Designing an antibody against a Mesorhizobium DUF982 protein

How can one antibody satisfy a surface that is oily in one place and crowded with opposing charges in another? This site on a DUF982 domain-containing protein from Mesorhizobium combines helical leucine, valine and methionine side chains with a stretch of alternating acids and bases. Covering nonpolar groups generally pays, whereas taking water from a charge is costly unless a partner replaces it.

Target sequence: MNCDRDGSRHSSSERITPLRRCCLRSQGVAVMRDEQFDIPVTIESERIGRPLAVTRTVQAASLLVDKWPDEKRGPKYRAALKAMMDAMEQRRAVGSARRAFAAAAKEADVFVREGRH

Starting antibody Fv: VH: DVQLQESGPSLVKPSQTLSLTCSVTGDSVSSYYWSWIRKFPGNRLEYMGYVSTSGSTYYNPSLKSRISITRDTSKNQYYLDLNSVTTEDTATYYCANRLGSYWGQGTLVTVSA VL: DIVLTQSPATLSVTPGNSVSLSCRASQSVDGLLHWYQQKSHESPRLLIKYVSIRESGIPSRFSGSGSGTDFTLSINSVETEDFGMYFCQQALELPDTFGGGTKLEIK

Predicted starting complex, target first:
């Protein structure tokens, strides 16, 4: 079985080749970096009381861990947290991670919009 | 700007209930997951549990039958109750948010006859 | 529970030298690994979150790295204010667990 394990990271459109990235990952070396979303995801909840634009992977991960509605933590929540970690390890495109976060926000009924007004 | 401060007794007798308060300022107690963590003599840290933004709780299974974590949104406080304590519960008790970016100063609680 | 094993237990260093502190997890923690400093009579202070993301206000001489089960906190050019205890924490699986700590002391 080869190193092509991320279905959302394909072929020639990626900035890093899947094989080179897979080999680096298989060597057990990772550097976590805070990545900026390609567009903001705006959320709103009763506890915040106003819309919040989420623009970065660390911000999104911290909201998921520390402020997310506990009763709304479903499959999309788990996928989003993993997607934030994967993006910070440069194993997932930031746009794919942003979409996973937006899906978690929809699952939790806190989603407002993607993009700017 | 978020600040946490523990308060409560420093001495508790065996078999009694240890009760602590964490006072939160700078943000609402409903805005974060809030944890209790303790440090035993010898520098071992133990995660005790949390109360969530909605008021639901998680308790470490090692403490589940003895621990209660509650909150009061009107006082902006959350609480630890630990029942049936023994000398092995002697520790410094900390309140913190789940991510660990804010901590109280800690309060030493000694369990002794 | 995920067991975190920190080594060495004690690390003696002359100020100005660099050190590395190890944290090994019994299973993968998926990047949910954090580092704390605790000086005598103080509460823990978050240094590094998510393996390598420095918390705001933490000096750049602190850095984190690692993957899977093996993680390192590095302190470049140790200063006298850096002496104290260092703990790693995993937050992937409840209950969160902490390493046994590394004491950084003056040589």
């Amino acid at each position: 079985m080869n190193c092509d394990r991320d279905g959302s990271r394909h072929s020639s459109s990626e900035r890093i080749t899947p094989l080179r990235r897979c080999c680096l990952r298989s060597q057990g070396v990772a550097v976590m970096r805070d990545e900026q979303f390609d567009i903001p995801v705006t959320i709103e909840s009763e506890r915040i009381g106003r819309p919040l634009a989420v623009t970065r992977t660390v911000q999104a991960a911290s909201l998921l861990v520390d402020k997310w509605p506990d009763e709304k933590r479903g499959p999309k929540y788990r996928a989003a947290l993993k997607a934030m970690m994967d993006a910070m390890e440069q194993r997932r495109a930031v746009g794919s991670a942003r979409r996973a976060f937006a899906a978690a926000a929809k699952e939790a009924d806190v989603f407002v919009r993607e993009g700017r007004h | 700007d978020v600040q946490l401060q523990e308060s409560g007794p420093s001495l508790v007798k065996p078999s009694q209930t240890l009760s602590l308060t964490c006072s939160v300022t700078g943000d609402s107690v409903s805005s974060y997951y809030w944890s209790w963590i303790r440090k035993f003599p010898g520098n071992r840290l133990e995660y005790m549990g949390y109360v969530s933004t909605s008021g639901s709780t998680y308790y470490n299974p090692s403490l589940k039958s003895r621990i209660s974590i509650t909150r009061d949104t009107s006082k902006n406080q959350y609480y630890l109750d630990l029942n049936s304590v023994t000398t092995e519960d002697t520790a410094t008790y900390y309140c913190a948010n789940r991510l660990g970016s804010y901590w109280g100063q800690g309060t030493l609680v000694t369990v002794s006859a | 529970d995920i067991v975190l094993t920190q080594s060495p237990a004690t690390l003696s260093v002359t100020p100005g030298n660099s050190v590395s502190l190890s944290c090994r997890a019994s299973q993968s923690v998926d990047g949910l690994l954090h580092w704390y400093q605790q000086k005598s009579h103080e509460s823990p202070r978050l240094l590094i979150k998510y393996v390598s993301i420095r918390e705001s206000g933490i000096p750049s001489r602190f850095s984190g790295s690692g993957s899977g089960t093996d993680f390192t906190l590095s302190i470049n050019s140790v200063e006298t204010e850096d002496f104290g205890m260092y703990f790693c924490q995993q937050a992937l699986e409840l209950p969160d667990t902490f390493g046994g700590g590394t004491k950084l002391e003056i040589k």

The structures here are computed, so every effect on binding is a prediction rather than a measurement. Residues are numbered sequentially along each chain, not by an antibody convention. Each candidate is made from and compared with the baseline, the best design so far.

1. Q: What does light K49R do, in the framework beside CDR-L2? A: It ranks far lower and is dropped. The lysine only grazes target V58, and with arginine no reliable complex is modelled. The charge is unchanged, so the larger guanidinium group may fit poorly, though there are no new contacts to confirm this.

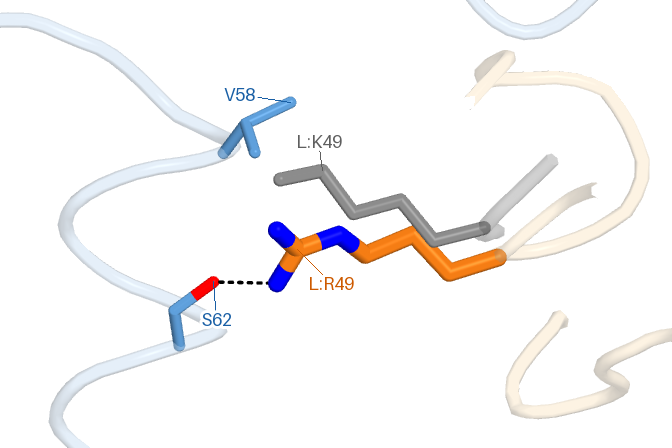
Light K49R near target V58 and S62, with the old side chain gray, the new one orange and target residues blue. Only one of the repeated predictions is pictured each time, with dashes for its possible hydrogen bonds; only those that persist from model to model count as bonds in the text.

2. Q: How does heavy S56K fare in CDR-H2? A: Predicted affinity is about the same, and the baseline stays. The serine hydrogen-bonds to target D70, whereas the lysine rests against it without forming a salt bridge. Heavy S30 gains a backbone hydrogen bond to target R47. Placing a base near an acid does not ensure that they pair.

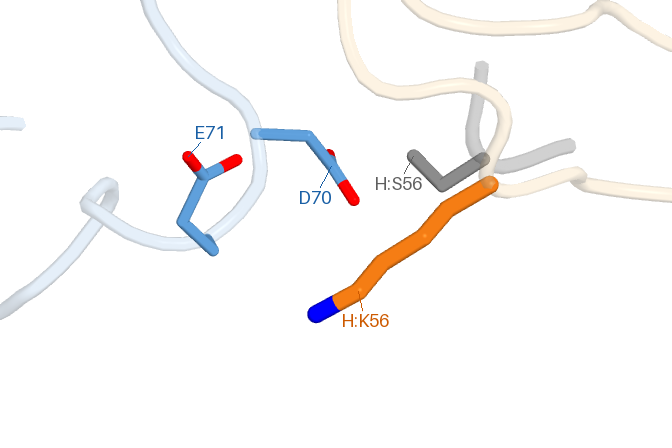
Heavy S56K with target D70 and E71.

3. Q: What follows from heavy S52G/T53S/L99F with light S52A? A: The set is predicted to be severely damaging and is discarded. In the baseline, heavy S52 touches target D70, heavy T53 meets target R47 and K67, heavy L99 engages target D66, and light S52 hydrogen-bonds to the backbone of target M32. The candidate has no dependable placement, and no single mutation can be blamed.

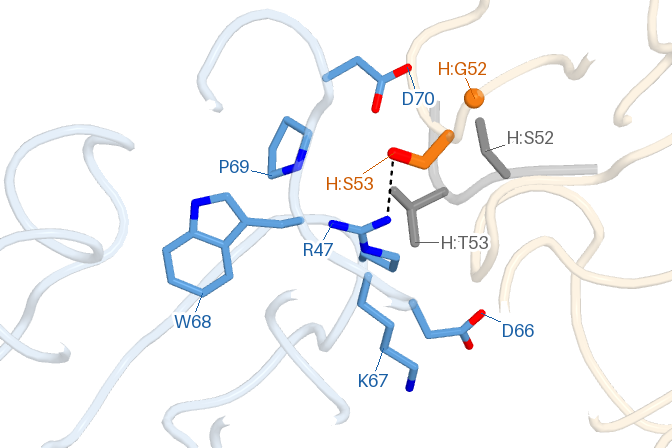
Heavy S52G/T53S with target R47 and D66 through D70.

4. Q: What happens with light D30I in CDR-L1? A: Predicted affinity is higher, and this becomes the baseline. The aspartate merely brushes target M85, while the isoleucine lies against target K82. Lysine has a long hydrocarbon stem, so a nonpolar neighbor plausibly suits it, especially beside a methionine.

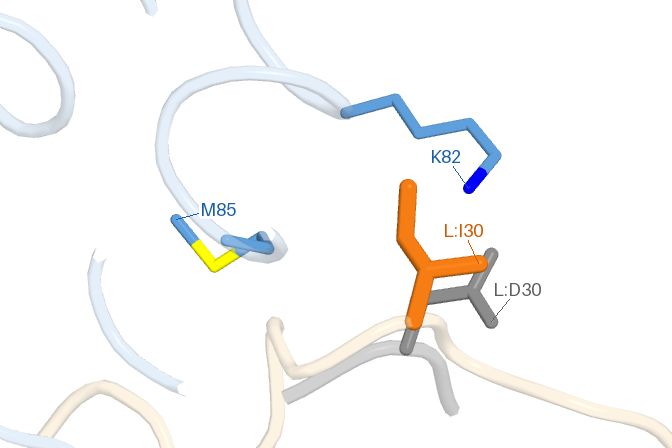
Light D30I with target K82 and M85.

5. Q: How does heavy S30G/Y33R/S54F with light S52I compare? A: It ranks lower and is set aside. Heavy R33 forms a salt bridge with target D70 but brings positive charge near target R73, to which the tyrosine hydrogen-bonded. Heavy F54 trades a hydrogen bond to target E71 for contact with target R47 and P69. Light I52 loses the serine's bond to the target M32 backbone, while heavy position 30 remains marginal. Repulsion or lost hydrogen bonds could each contribute.

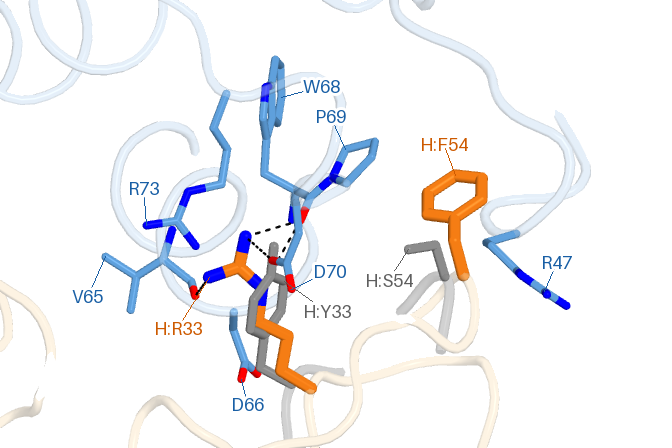
Heavy Y33R/S54F with target residues including R47, D66, P69, D70 and R73.

6. Q: What is the effect of light P95L in CDR-L3? A: It is expected to enhance affinity and is carried forward. Neither residue makes lasting contact with the target. Elsewhere, heavy S52 and S54 gain hydrogen bonds to target D70, and heavy T53 to the target W68 backbone, while heavy Y33 loses those to target R73 and the D70 backbone. Removing proline's constraint may let the loops settle differently, an indirect effect at most.

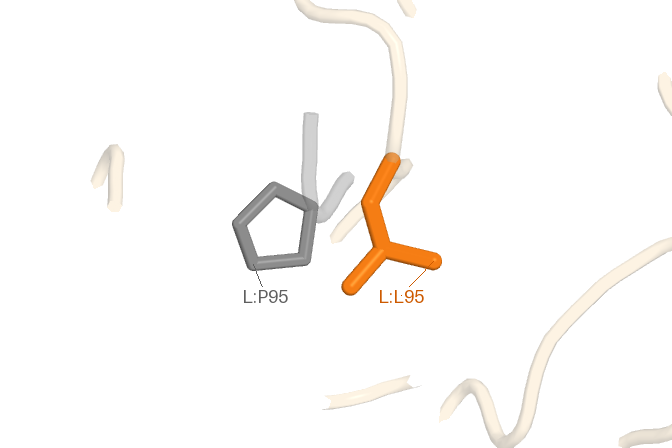
Light P95L, with no target residue close enough to be drawn.

7. Q: Where does heavy S54D, in CDR-H2, rank? A: It ranks about level with the baseline, which is retained. The serine hydrogen-bonds to target D70. The aspartate forms a salt bridge with target R47 and bonds to the backbone of target D70 and E71, but heavy S52 loses its bond to D70. That loss, and the crowding of acids, may offset the new pairing.

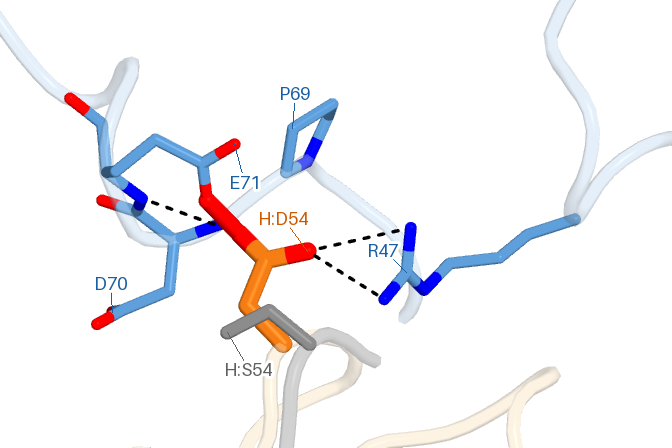
Heavy S54D with target R47, P69, D70 and E71.

8. Q: What comes of heavy Y32N/Y33W with light L32I/S52V? A: Predicted affinity is much lower, so none is kept. Heavy N32 largely gives up the tyrosine's contact with target K67, and heavy W33 keeps the backbone bonds but no longer lies against target D66 or W68. Light I32 retains target M85 but loses L81, and light V52 lacks the hydrogen bond to target M32. Both chains give something up, and their shares cannot be separated.

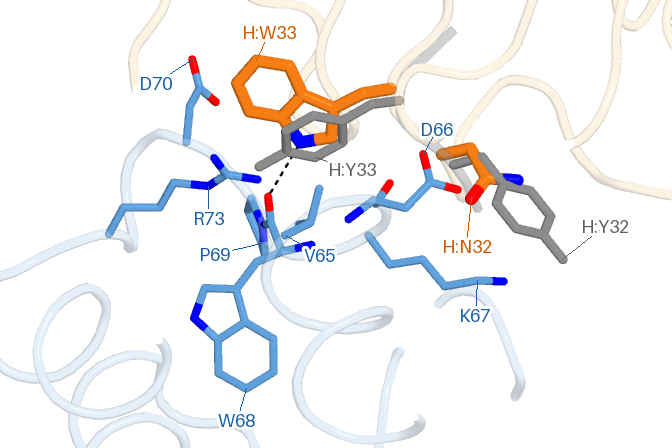
Heavy Y32N/Y33W with target V65 through D70 and R73.

9. Q: What does light A91S bring to CDR-L3? A: It is predicted to stabilize the complex and joins the baseline. The alanine has no persistent target contact, and the serine only skims target V65. Heavy L99 gains contact with target S62, while heavy Y33 loses contact with target W68. These small shifts do not clearly explain the gain.

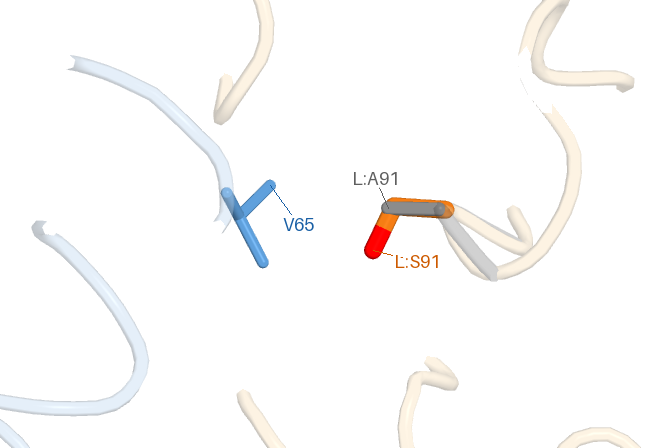
Light A91S with target V65.

10. Q: How does light Y50D in CDR-L2 turn out? A: It is expected to reduce affinity sharply, and the tyrosine stays. That residue nestles among target V58, A61, M85 and M88 and hydrogen-bonds to target S62. With aspartate, no trustworthy binding geometry emerges. A short, charged side chain probably leaves this nonpolar patch uncovered and is costly to bury there.

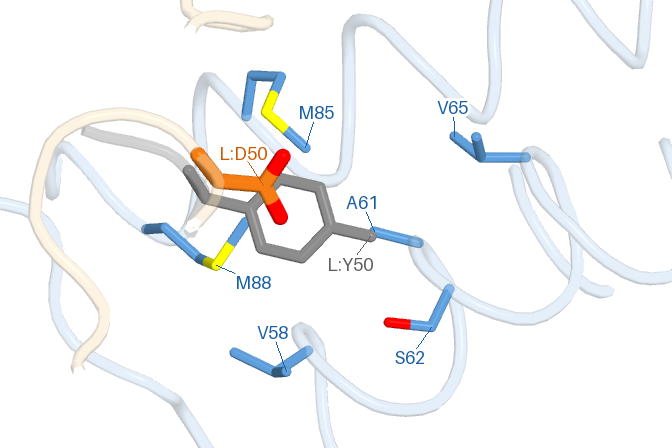
Light Y50D, laid onto the earlier design's pose, with target V58, A61, S62, V65, M85 and M88.

11. Q: What about heavy Y32T/Y33R/N97R with light G31Y? A: This candidate ranks far lower and is abandoned. The original heavy residues all engage target D66, with both tyrosines also against target K67, while light G31 just reaches target M32 and M85. The new complex is too uncertain to interpret. Added bulk or positive charge may be responsible, but neither is isolated.

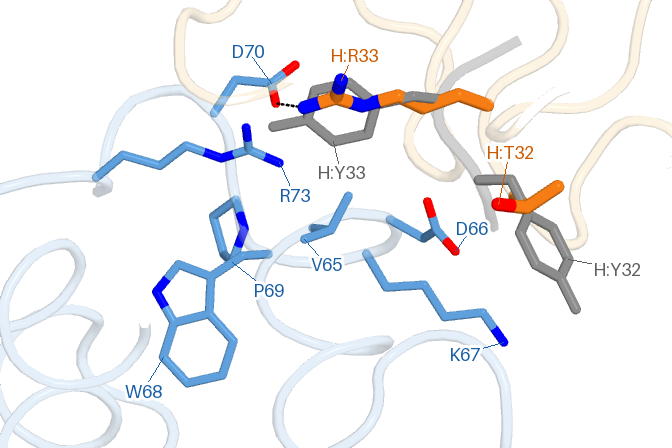
Heavy Y32T/Y33R with target V65 through D70 and R73.

12. Q: What does heavy Y33M do in CDR-H1? A: It is predicted to be tolerated, with no real gain, so the baseline is unchanged. Methionine gives up the tyrosine's close fit against target D66, K67 and D70 and its bond to the target W68 backbone. The main-chain hydrogen bond with target D66 survives, suggesting that the ring is dispensable here despite its broad contact.

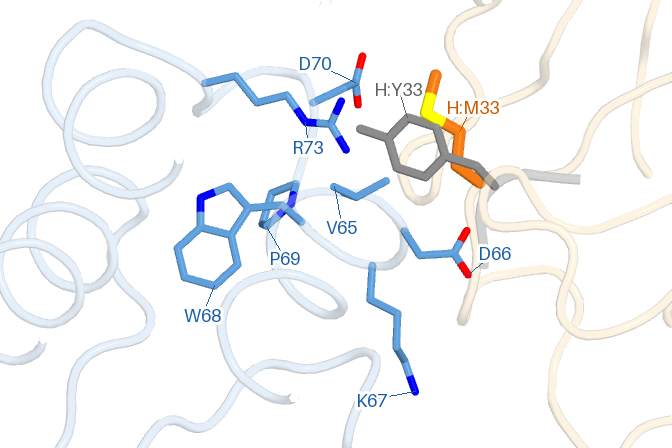
Heavy Y33M with target V65 through D70 and R73.

13. Q: How does light I53W fare in CDR-L2? A: It is predicted to destabilize the complex and is not adopted. Both side chains touch target R33 and V58, but tryptophan exchanges target M32 for D34, and light S52 loses contact with target V31. Trading a methionine for an acid is probably a poor bargain for a large hydrophobic ring.

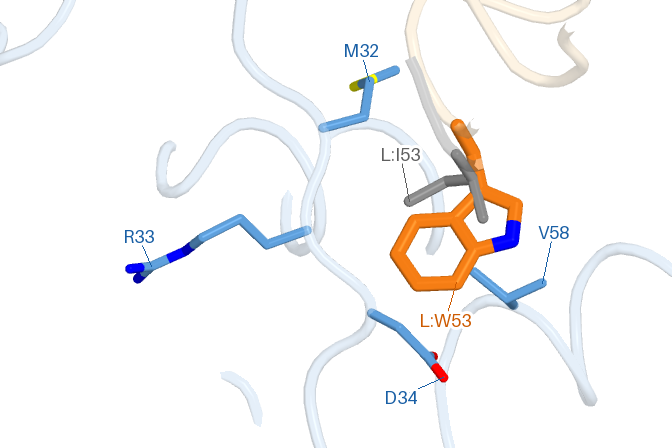
Light I53W with target M32, R33, D34 and V58.

14. Q: What results from heavy V29D/Y33M/T53Y with light L94K? A: The combination is predicted to be advantageous and becomes the baseline. Heavy D29 forms a salt bridge with target K67, where valine had no stable contact. Heavy Y53 lies against target R47 and P69, giving up threonine's backbone bond to R47 and contact with K67. Heavy M33 holds target D66, and heavy Y50 takes over from heavy S52 in bonding to target D70. Light position 94 stays peripheral, brushing target D70 instead of R73. Heavy Y33M was neutral alone, so the gain probably involves the other mutations, though none can be singled out.

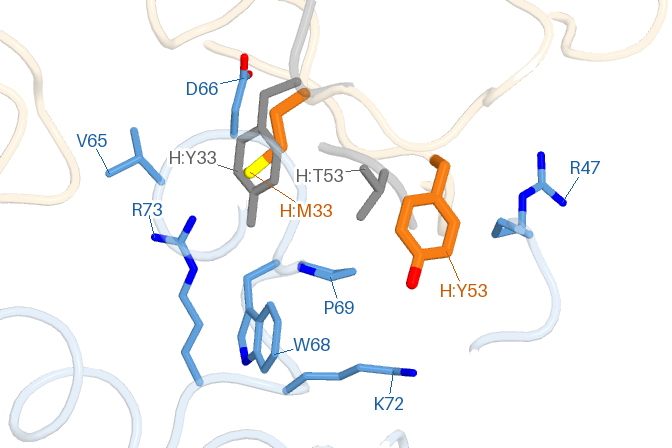
Heavy Y33M/T53Y with target residues including R47, D66, W68, P69 and R73.

15. Q: What is the outcome of light L32F in CDR-L1? A: Predicted affinity is lower, and leucine remains. Phenylalanine keeps target L81 and M85 and adds V65, but heavy Y50 loses target D70 as heavy S52 regains it. The larger ring may shift how the whole antibody sits, so more local contact need not help.

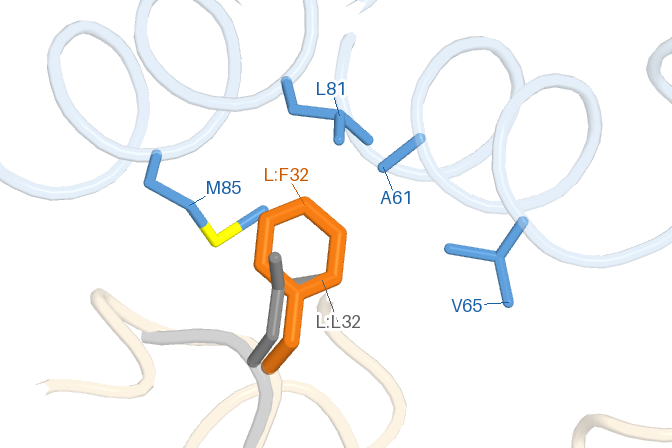
Light L32F with target A61, V65, L81 and M85.

16. Q: How does heavy Y32E in CDR-H1 compare? A: It ranks much lower and is rejected. The tyrosine lies against target D66 and K67, whereas glutamate forms a salt bridge with K67. Heavy M33 loses its main-chain bond with target D66, and heavy Y50 loses target D70. The ring may help seat this loop, and an acid beside D66 may be repelled.

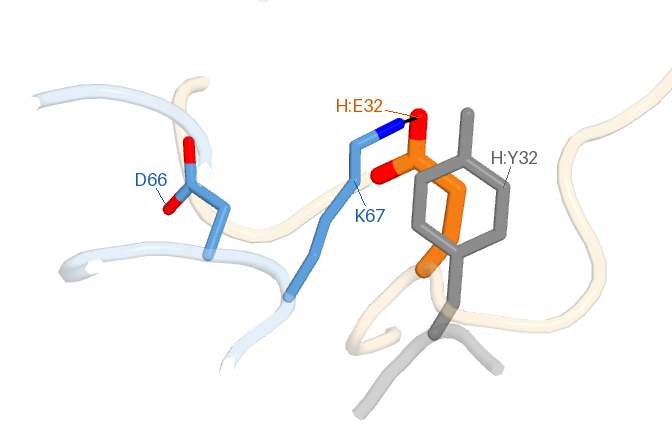
Heavy Y32E with target D66 and K67.

17. Q: What happens with heavy D29S/L99I and light I30S/L92S? A: Together they are expected to reduce affinity greatly, and the baseline stands. The serines give up the heavy D29 salt bridge to target K67, the light I30 contact with target K82 and the light L92 contact with target R78. Heavy I99 touches target V65 in place of S62 and D66, though its backbone hydrogen-bonds to D66. The losses may add up, but their individual costs are unknown.

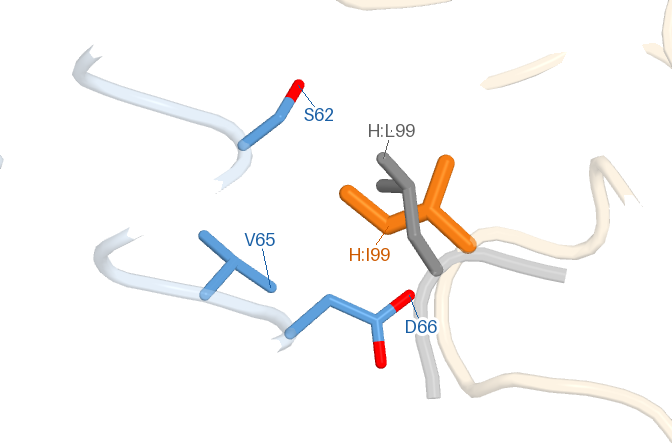
Heavy L99I with target S62, V65 and D66.

The best design is candidate 14, which carries heavy V29D/Y33M/T53Y and light D30I/A91S/L94K/P95L. It ranks far higher than the start, and its interface is predicted with confidence.

Final sequence: VH: DVQLQESGPSLVKPSQTLSLTCSVTGDSDSSYMWSWIRKFPGNRLEYMGYVSYSGSTYYNPSLKSRISITRDTSKNQYYLDLNSVTTEDTATYYCANRLGSYWGQGTLVTVSA VL: DIVLTQSPATLSVTPGNSVSLSCRASQSVIGLLHWYQQKSHESPRLLIKYVSIRESGIPSRFSGSGSGTDFTLSINSVETEDFGMYFCQQSLEKLDTFGGGTKLEIK

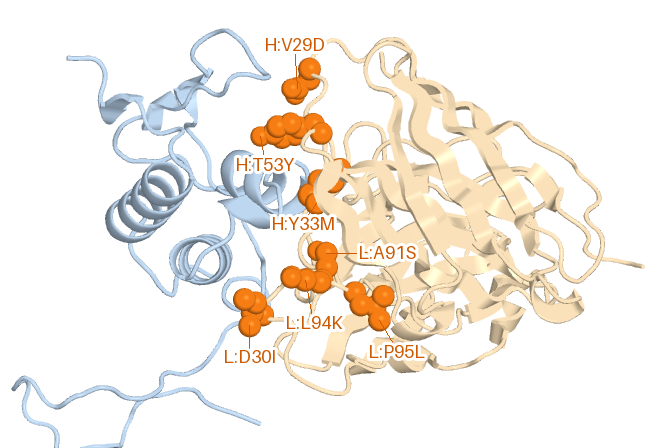
The final complex, with the target pale blue, the binder pale orange and side chains that differ from the start as orange spheres.

What does this target want from a binder? On its nonpolar face, the predictions favor tyrosine at light 50, covering target V58, A61, M85 and M88 while hydrogen-bonding to S62. Around it they favor aliphatic side chains: light I30 against target K82, light L32 against target L81 and M85, and light I53 against target M32 and V58. Light S52 supplies a hydrogen bond to the target M32 backbone, and light L92 and E93 meet target R78.

On the charged stretch, the preferred models hold target D66 through heavy N97 and the backbones of heavy 33 and 98, with tyrosine at heavy 32 alongside. Heavy 33 accepts tyrosine or methionine. The best design also pairs heavy D29 with target K67 and sets heavy Y53 against target R47 and P69, although these were introduced together. Serine at light 91 and leucine at light 95 are favored despite little or no direct contact.

The predictions argue against acids in place of light Y50 or heavy Y32, large rings at light 32 or 53, and arginine at light 49. They give new charges at heavy 54 or 56 no advantage, and they favor a salt bridge only when the surrounding fit survives it.